# Binder substitutions against ubiquitin-conjugating enzyme E2 15

The target is fungal ubiquitin-conjugating enzyme E2 15.

Target sequence: MAKLRKKVAEKFSVGIINDNIYEWEVSIFGLDDPYEQGIFKARLTFPATYPLLPPKFKFISEMWHPNVYESGDVCISILNPPGEDAFGYYHDDECWTPVLDVEKVIMCVISLLDRPEPNSPANLNAAIEFRNDIALYKKKVRRLARRTIED

Starting minibinder, the first template: SRELERELRRLEKLLEMLSEKIRSLEEEYEEVKREPGDGDSESELRFIEVQIMLNKHIYINVAKMYERVKEELRRRRQ

Backbone model:
């Protein structure tokens, strides 16, 4: 238990945006190369019907990643909302379920940064670079990581 | 009225889920307070705290929806 809690504190922190408990700033840090040294800011927005519907996760820091749109929105299966029958008869496989929690969402995004999903590209150019020119991909990501901590 | 009854049951289940999540988070908060680890316990406690705050706010809003649906069902039985 304590070891798992330490891992959470070592990878991200959260704050409330404008005293609105439905909007959080998430800072992600302590990642390995090519994200090393970076502090990546994201916004986590909760719907009024959470946890029936998933939150929205959007990077505010500029990102270069196959599964992150240029807008900063993250393309990840666990954030796909279920249908109207979410509790009874809809897919339990890869989509959002109400038993998921905020920690799992954030850790899944962190895991996605390290291991892109090849079948659902949100940024085609980044996906092509990741597969065909990993050195260039990492160079771009390292540049963006340095930018996150610059004035 | 069948539609309203389904909605009421759905809202009731959601309230149960939120209540259990809040209870679990409150227990976790007290555990971390009693036995801080080697890491940044202030940041860990803050993360648990904001989760508790969020779930309590949602609980209040869902409870209001539950009461509105319950009152509408009562009105239709006149």
């Amino acid at each position: 238990m304590a070891k798992l809690r330490k891992k959470v504190a070592e990878k991200f922190s959260v704050g409330i945006i404008n005293d609105n408990i439905y909007e959080w700033e998430v800072s992600i840090f302590g990642l390995d190369d090519p994200y090393e040294q970076g502090i990546f800011k994201a916004r986590l927005t909760f719907p009024a019907t959470y946890p029936l519907l998933p939150p929205k996760f959007k990077f505010i820091s500029e990102m270069w990643h196959p599964n992150v749109y240029e807008s900063g929105d993250v393309c990840i299966s666990i954030l796909n909302p279920p249908g109207e029958d979410a509790f009874g008869y809809y897919h339990d496989d890869e989509c959002w379920t109400p038993v998921l929690d905020v920690e799992k969402v954030i850790m899944c995004v962190i895991s996605l940064l390290d291991r892109p999903e090849p079948n659902s590209p949100a940024n085609l150019n980044a996906a092509i670079e990741f597969r065909n020119d990993i050195a260039l991909y990492k160079k771009k990501v390292r540049r963006l990581a340095r930018r996150t901590i610059e004035d | 009225s069948r539609e309203l009854e389904r909605e009421l049951r759905r809202l009731e289940k959601l309230l149960e889920m939120l209540s259990e999540k809040i209870r679990s988070l409150e227990e976790e908060y007290e555990e971390v307070k009693r036995e801080p680890g080697d890491g940044d316990s202030e940041s860990e406690l803050r993360f648990i705290e904001v989760q508790i705050m969020l779930n309590k706010h949602i609980y209040i809003n869902v409870a209001k929806m539950y009461e509105r649906v319950k009152e509408e069902l009562r009105r239709r039985r006149q």

All structures and binding effects here are computer predictions, not measurements.

## K21M

Binder K21, in helix 1, only grazes the target's loop residues Y50, P51, P98 and L100. Is K21M predicted to compromise binding?

Result: Yes, predicted binding is compromised, and the template stays. Methionine rests against target Y50 and P51, but losing the charged, hydrogen-bonding tip may cost more than this packing returns.

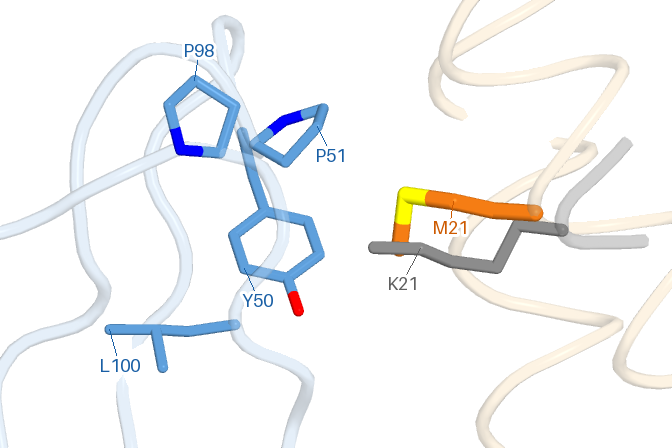
K21M near target Y50, P51, P98 and L100, with the old side chain gray, the new one orange and target residues blue. These views use one predicted model apiece and draw its polar contacts as dashes; a bond that most other predictions lack is treated as absent in the text.

## K21R

Starting from the same lightly engaged lysine, does K21R bind more tightly or more loosely in the model?

Result: More tightly, by prediction, and it becomes the template. Arginine hydrogen-bonds to the backbone of target P98, V99 and L100 and lies against D101. Its broad guanidinium group probably reaches several loop carbonyls at once.

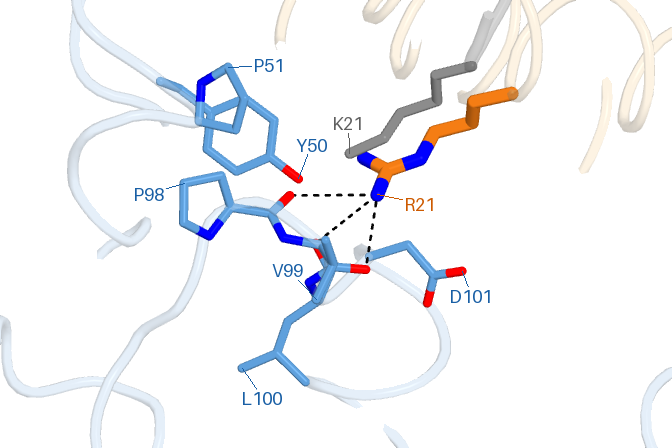
K21R near target P98, V99, L100 and D101.

## M17L/D40K/E44L

Binder M17 touches target P98 and V99; in helix 2, D40 skims target A9 and E44 meets K6. Which ranks higher for predicted binding, variant or template?

Result: The variant appears stronger, and all three substitutions carry forward. L17 contacts target F87 and P98, K40 forms a salt bridge with E10, and L44 lies along R5 and K6, although binder N61 loses its hydrogen bond to target Y22. Better charge matching may help, but no substitution can be credited alone.

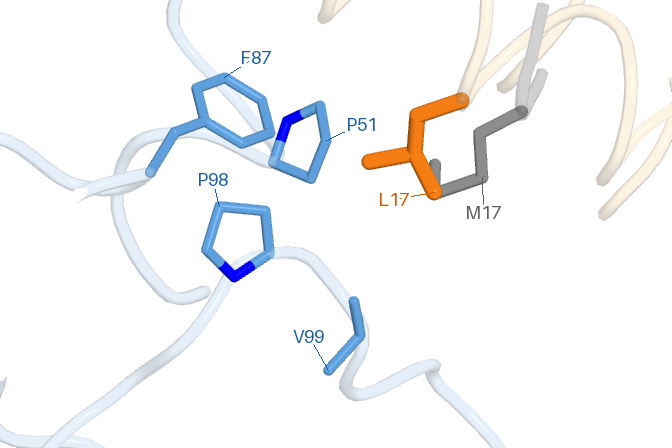
M17L near target P51, F87, P98 and V99.

## R21S/L54D

Binder R21 hydrogen-bonds to the target's P98 backbone, and L54, in helix 2, nestles among target I21, Y22, W24, F46 and Y50. Is this variant better, worse or a tie?

Result: Far worse in prediction, with no reliable binding position found. Serine is probably too short to reach the loop, and aspartate would bury a charge among hydrophobic side chains. Either could be responsible.

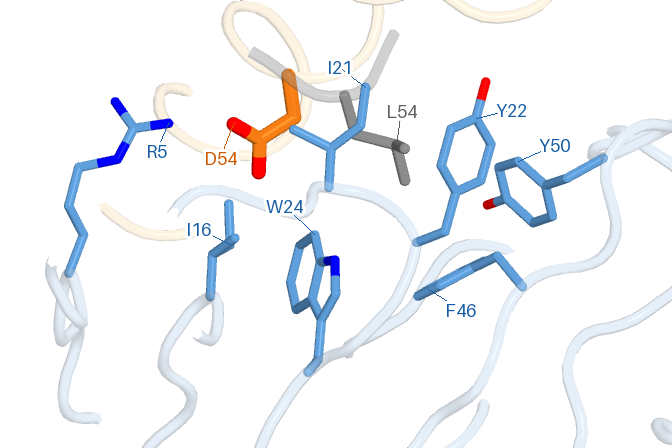
L54D near target I21, Y22, W24, F46 and Y50.

## L25D/I58A

Binder L25, in helix 1, has no lasting target contact, while I58, in helix 2, leans on target Y22 and Y50. Does this pair compromise predicted binding?

Result: It doesn't; it is predicted to strengthen it, giving a new template. D25 forms a salt bridge with target R5, and A58 still touches Y50. Binder N61 regains target Y22, L14 reaches P98 and M65 reaches L52, while L17 leaves F87. The new charge pair, a closer fit around alanine, or both could explain the gain.

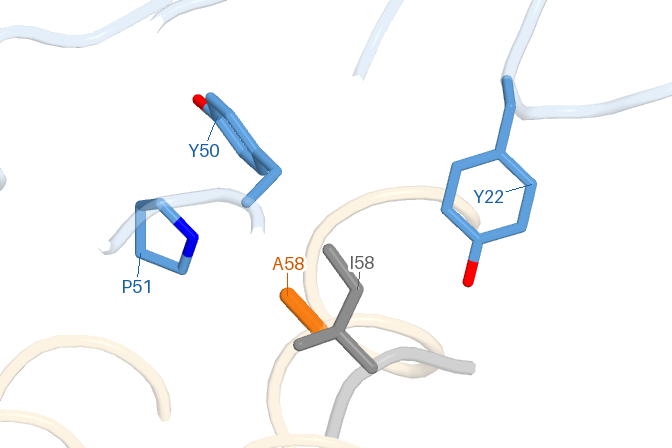
I58A near target Y22, Y50 and P51.

## R10F/M53E

Binder R10, in helix 1, brushes target L52, and M53, in helix 2, covers target I16 and I21. Is the variant expected to bind more tightly or more loosely?

Result: Neither; it is predicted to bind about as well, so the template stays. F10 meets target L52, F87 and P98, while E53 keeps only I21. Both changes may be minor, or they may cancel.

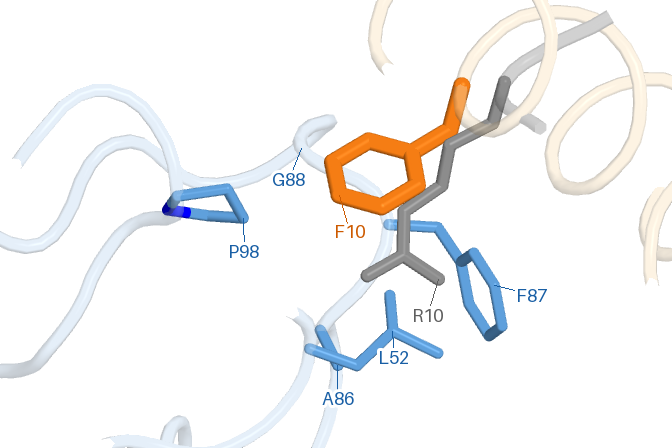
R10F near target L52, F87 and P98.

## M53H/L54P

Binder M53 contacts target I16 and I21, and L54 sits among I21, W24, F46 and Y50. Which binds more strongly in the model, variant or template?

Result: The template, by a wide predicted margin; the variant cannot be placed convincingly. Proline is the likelier cause, since it disrupts helices and removes the well-surrounded leucine, but histidine's share is unknown.

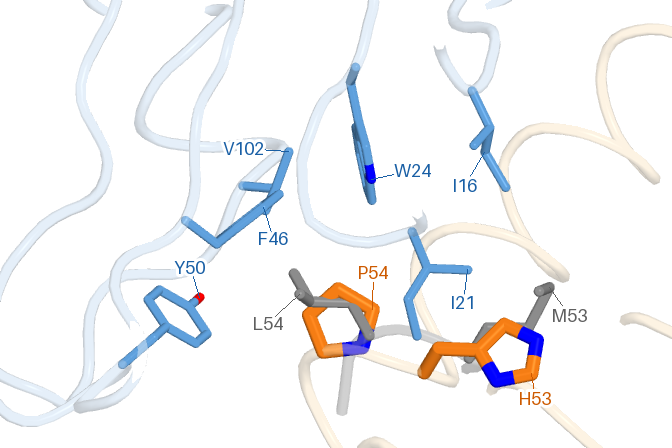
M53H/L54P near target I16, I21, W24, F46 and Y50.

## R10F

Here only binder R10, with its faint contact to target L52, is replaced. Better, worse or tie?

Result: A predicted tie, so it is not kept. F10 packs against target L52 and F87, apparently to little benefit. This suggests that M53E was also roughly neutral.

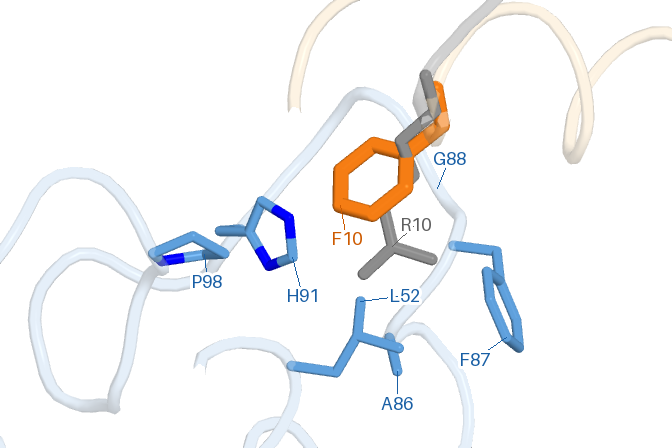
R10F near target L52, F87 and P98.

## K40S/F47Y/A58R

In binder helix 2, K40 pairs with target E10, F47 sits among F12, V14, W24, V102 and E103, and A58 touches Y50. Do these substitutions compromise predicted binding?

Result: Yes, predicted binding is severely compromised. S40 loses the salt bridge, and Y47 hydrogen-bonds to target E103 but otherwise keeps only V14. R58 contacts target Y50, P51 and the P98 and L100 backbone. The binder shifts, pulling its L14 and L18 off target P51. The new polar contacts seemingly cannot replace the lost packing, though no single cause is isolated.

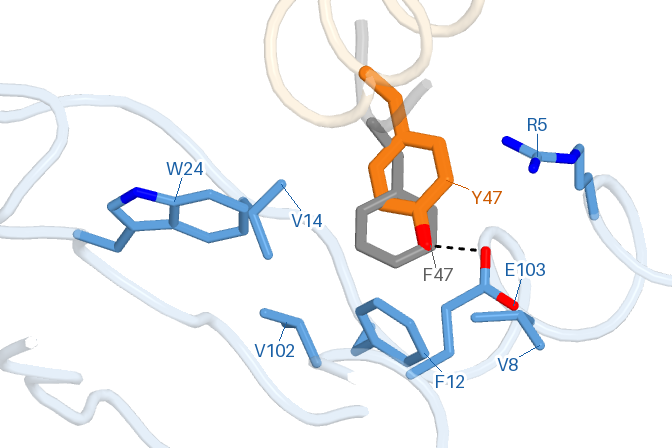
F47Y near target F12, V14, W24, V102 and E103.

## L14F/L18M/I48T

In binder helix 1, L14 contacts target P51, L52 and P98, and L18 contacts P51; I48, in helix 2, grazes R5. Is predicted binding tighter or looser?

Result: Much looser than the template, by prediction. F14 keeps only target P98, while M18 and T48 retain their predecessors' contacts. Binder R21 loses its hydrogen bond to target L100. The ring may fit poorly between the loops, though threonine could also weaken helix 2.

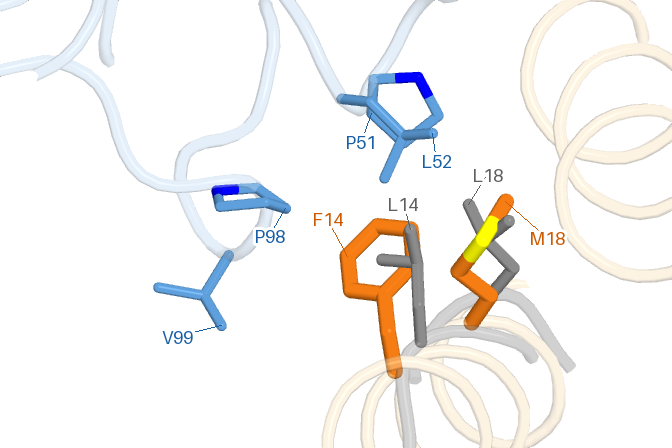
L14F/L18M near target P51, L52, P98 and V99.

## L18M

Binder L18, which rests on target P51, now changes alone. How does the variant rank against the template?

Result: They look equivalent in predicted binding, and leucine stays. Methionine covers target P51 too, which points to L14F, I48T or the combination as the source of the previous loss.

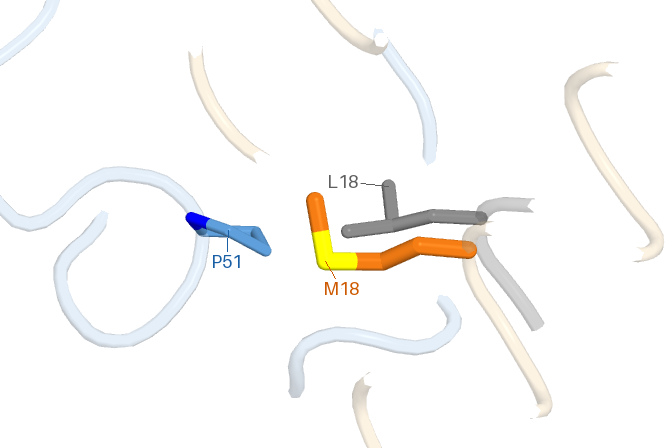
L18M beside target P51.

## R10K/L17M

Binder R10 skims target L52, and L17 lies on target P98. Better, worse or tie?

Result: A tie in the model, leaving the template unchanged. K10 makes no persistent contact, and M17 touches target P98 and V99. Binder R21 and N61 lose hydrogen bonds to target L100 and Y22, so those bonds may be dispensable.

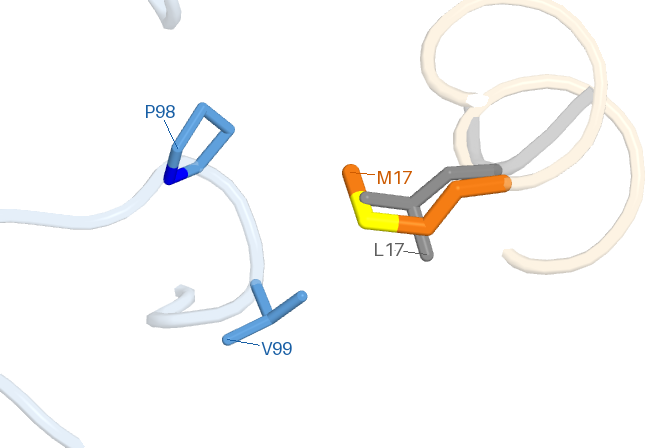
L17M near target P98 and V99.

## H57F

Binder H57, in helix 2, sits against target I21. Does H57F compromise predicted binding?

Result: No, predicted binding is intact, but unimproved, so histidine stays. F57 also contacts target I21, while binder M53 leaves target I16. Either ring seems adequate here.

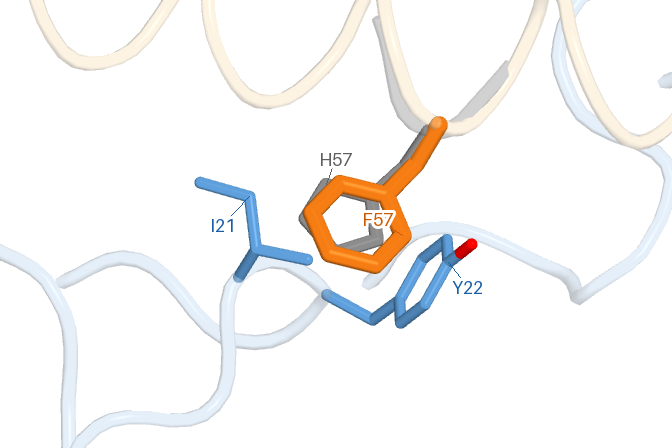
H57F near target I21 and Y22.

## L44I

Binder L44 lies along R5 and K6 of a target helix. Is L44I expected to bind more tightly or more loosely?

Result: Neither; predicted binding is about the same, and leucine stays. I44 touches target A9 instead, and binder K40 stops packing against target E10. This spot appears to accept either shape.

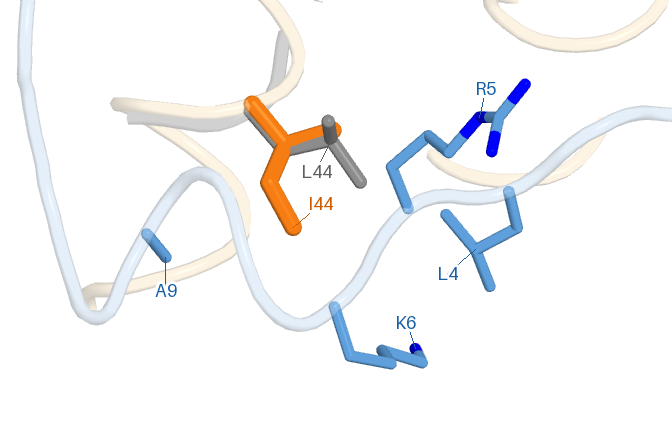
L44I near target R5, K6 and A9.

## L14W/H57K

Binder L14 contacts target P51, L52 and P98, and H57 contacts I21. Which is predicted to bind more strongly, variant or template?

Result: The template has the stronger predicted binding. W14 keeps target L52 and P98, and K57 touches I21 and Y22. Binder L14's contact with target P51 is gone, as is L18's, while A58 and V62 move against that proline. As with L14F, a large ring may unseat helix 1, but neither aromatic is tested alone.

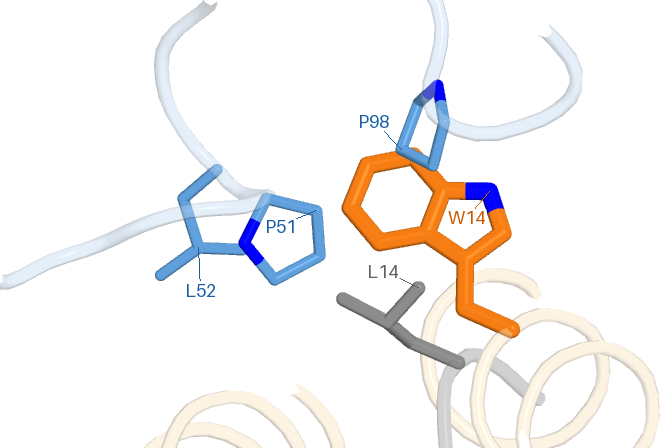
L14W near target P51, L52 and P98.

## R21E/F47H/V50W

Binder R21 hydrogen-bonds to the target's P98–L100 backbone, F47 contacts F12, V14, W24, V102 and E103, and V50, in helix 2, touches I16 and W24. Better, worse or tie?

Result: A predicted tie, so the template stays. E21 gives up the hydrogen bonds and approaches the like-charged target D101, and H47 keeps F12, V14 and W24. W50 spreads over target V14, G15, I16, I21 and W24. The binder shifts, and its Q51 hydrogen-bonds to the target's L100 backbone. These gains may offset the losses.

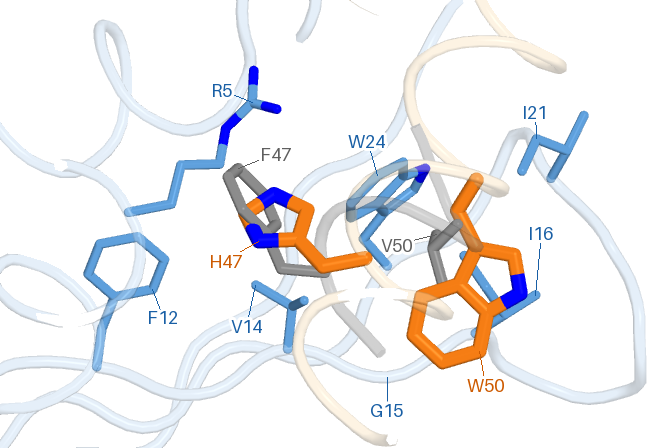
F47H/V50W near target F12, V14, I16, I21 and W24.

## D25E/K40E/M53A

Binder D25 and K40 form salt bridges with target R5 and E10, and M53 covers I16 and I21. Does this variant compromise predicted binding?

Result: No, predicted binding holds about level, and the template stays. Both bridges disappear, E40 sits near the like-charged target E10, and A53 keeps only I21. The contacts do not explain the tie, which cautions against crediting those bridges for earlier gains.

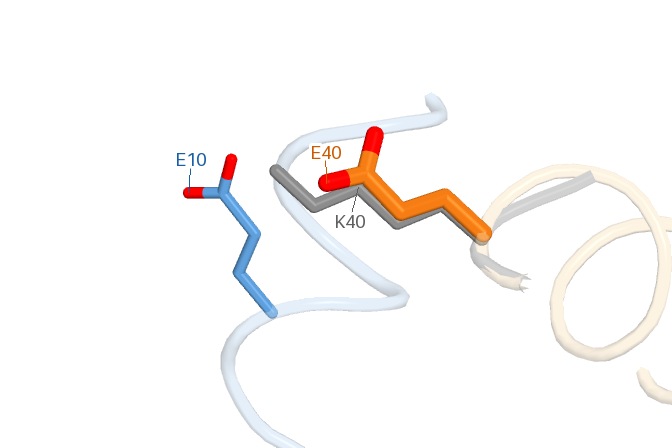
K40E beside target E10.

## What the target favors

The best design carries M17L/K21R/L25D/D40K/E44L/I58A and is predicted to bind far better than the starting one.

Final sequence: SRELERELRRLEKLLELLSERIRSDEEEYEEVKREPGDGKSESLLRFIEVQIMLNKHAYINVAKMYERVKEELRRRRQ

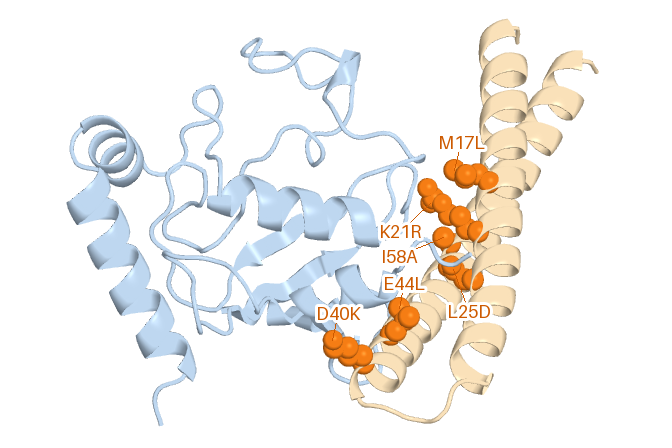
The whole final complex, with the target pale blue, the binder pale orange and side chains that differ from the start as orange spheres.

The predictions favor a hydrophobic face on binder helix 2, with F47, V50 and L54 gathered around target W24 and its neighbors. Alanine suffices at binder 58, against target Y50. On helix 1, they favor leucine at 14 and leucine or methionine at 17 and 18, covering the target's P51, L52 and P98.

Arginine at binder 21, bonding to the target's P98–L100 backbone, is the only substitution shown to help by itself, although a shifted variant ties without it. Binder D25 and K40 complement target R5 and E10 but appear optional, and positions 10, 44, 53 and 57 tolerate some variation.

The predictions argue against methionine at binder 21. With less certainty, because these changes come in combinations, they also disfavor aspartate or proline at 54, large aromatics at 14, and the K40S/F47Y/A58R set, which trades hydrophobic packing for polar contacts.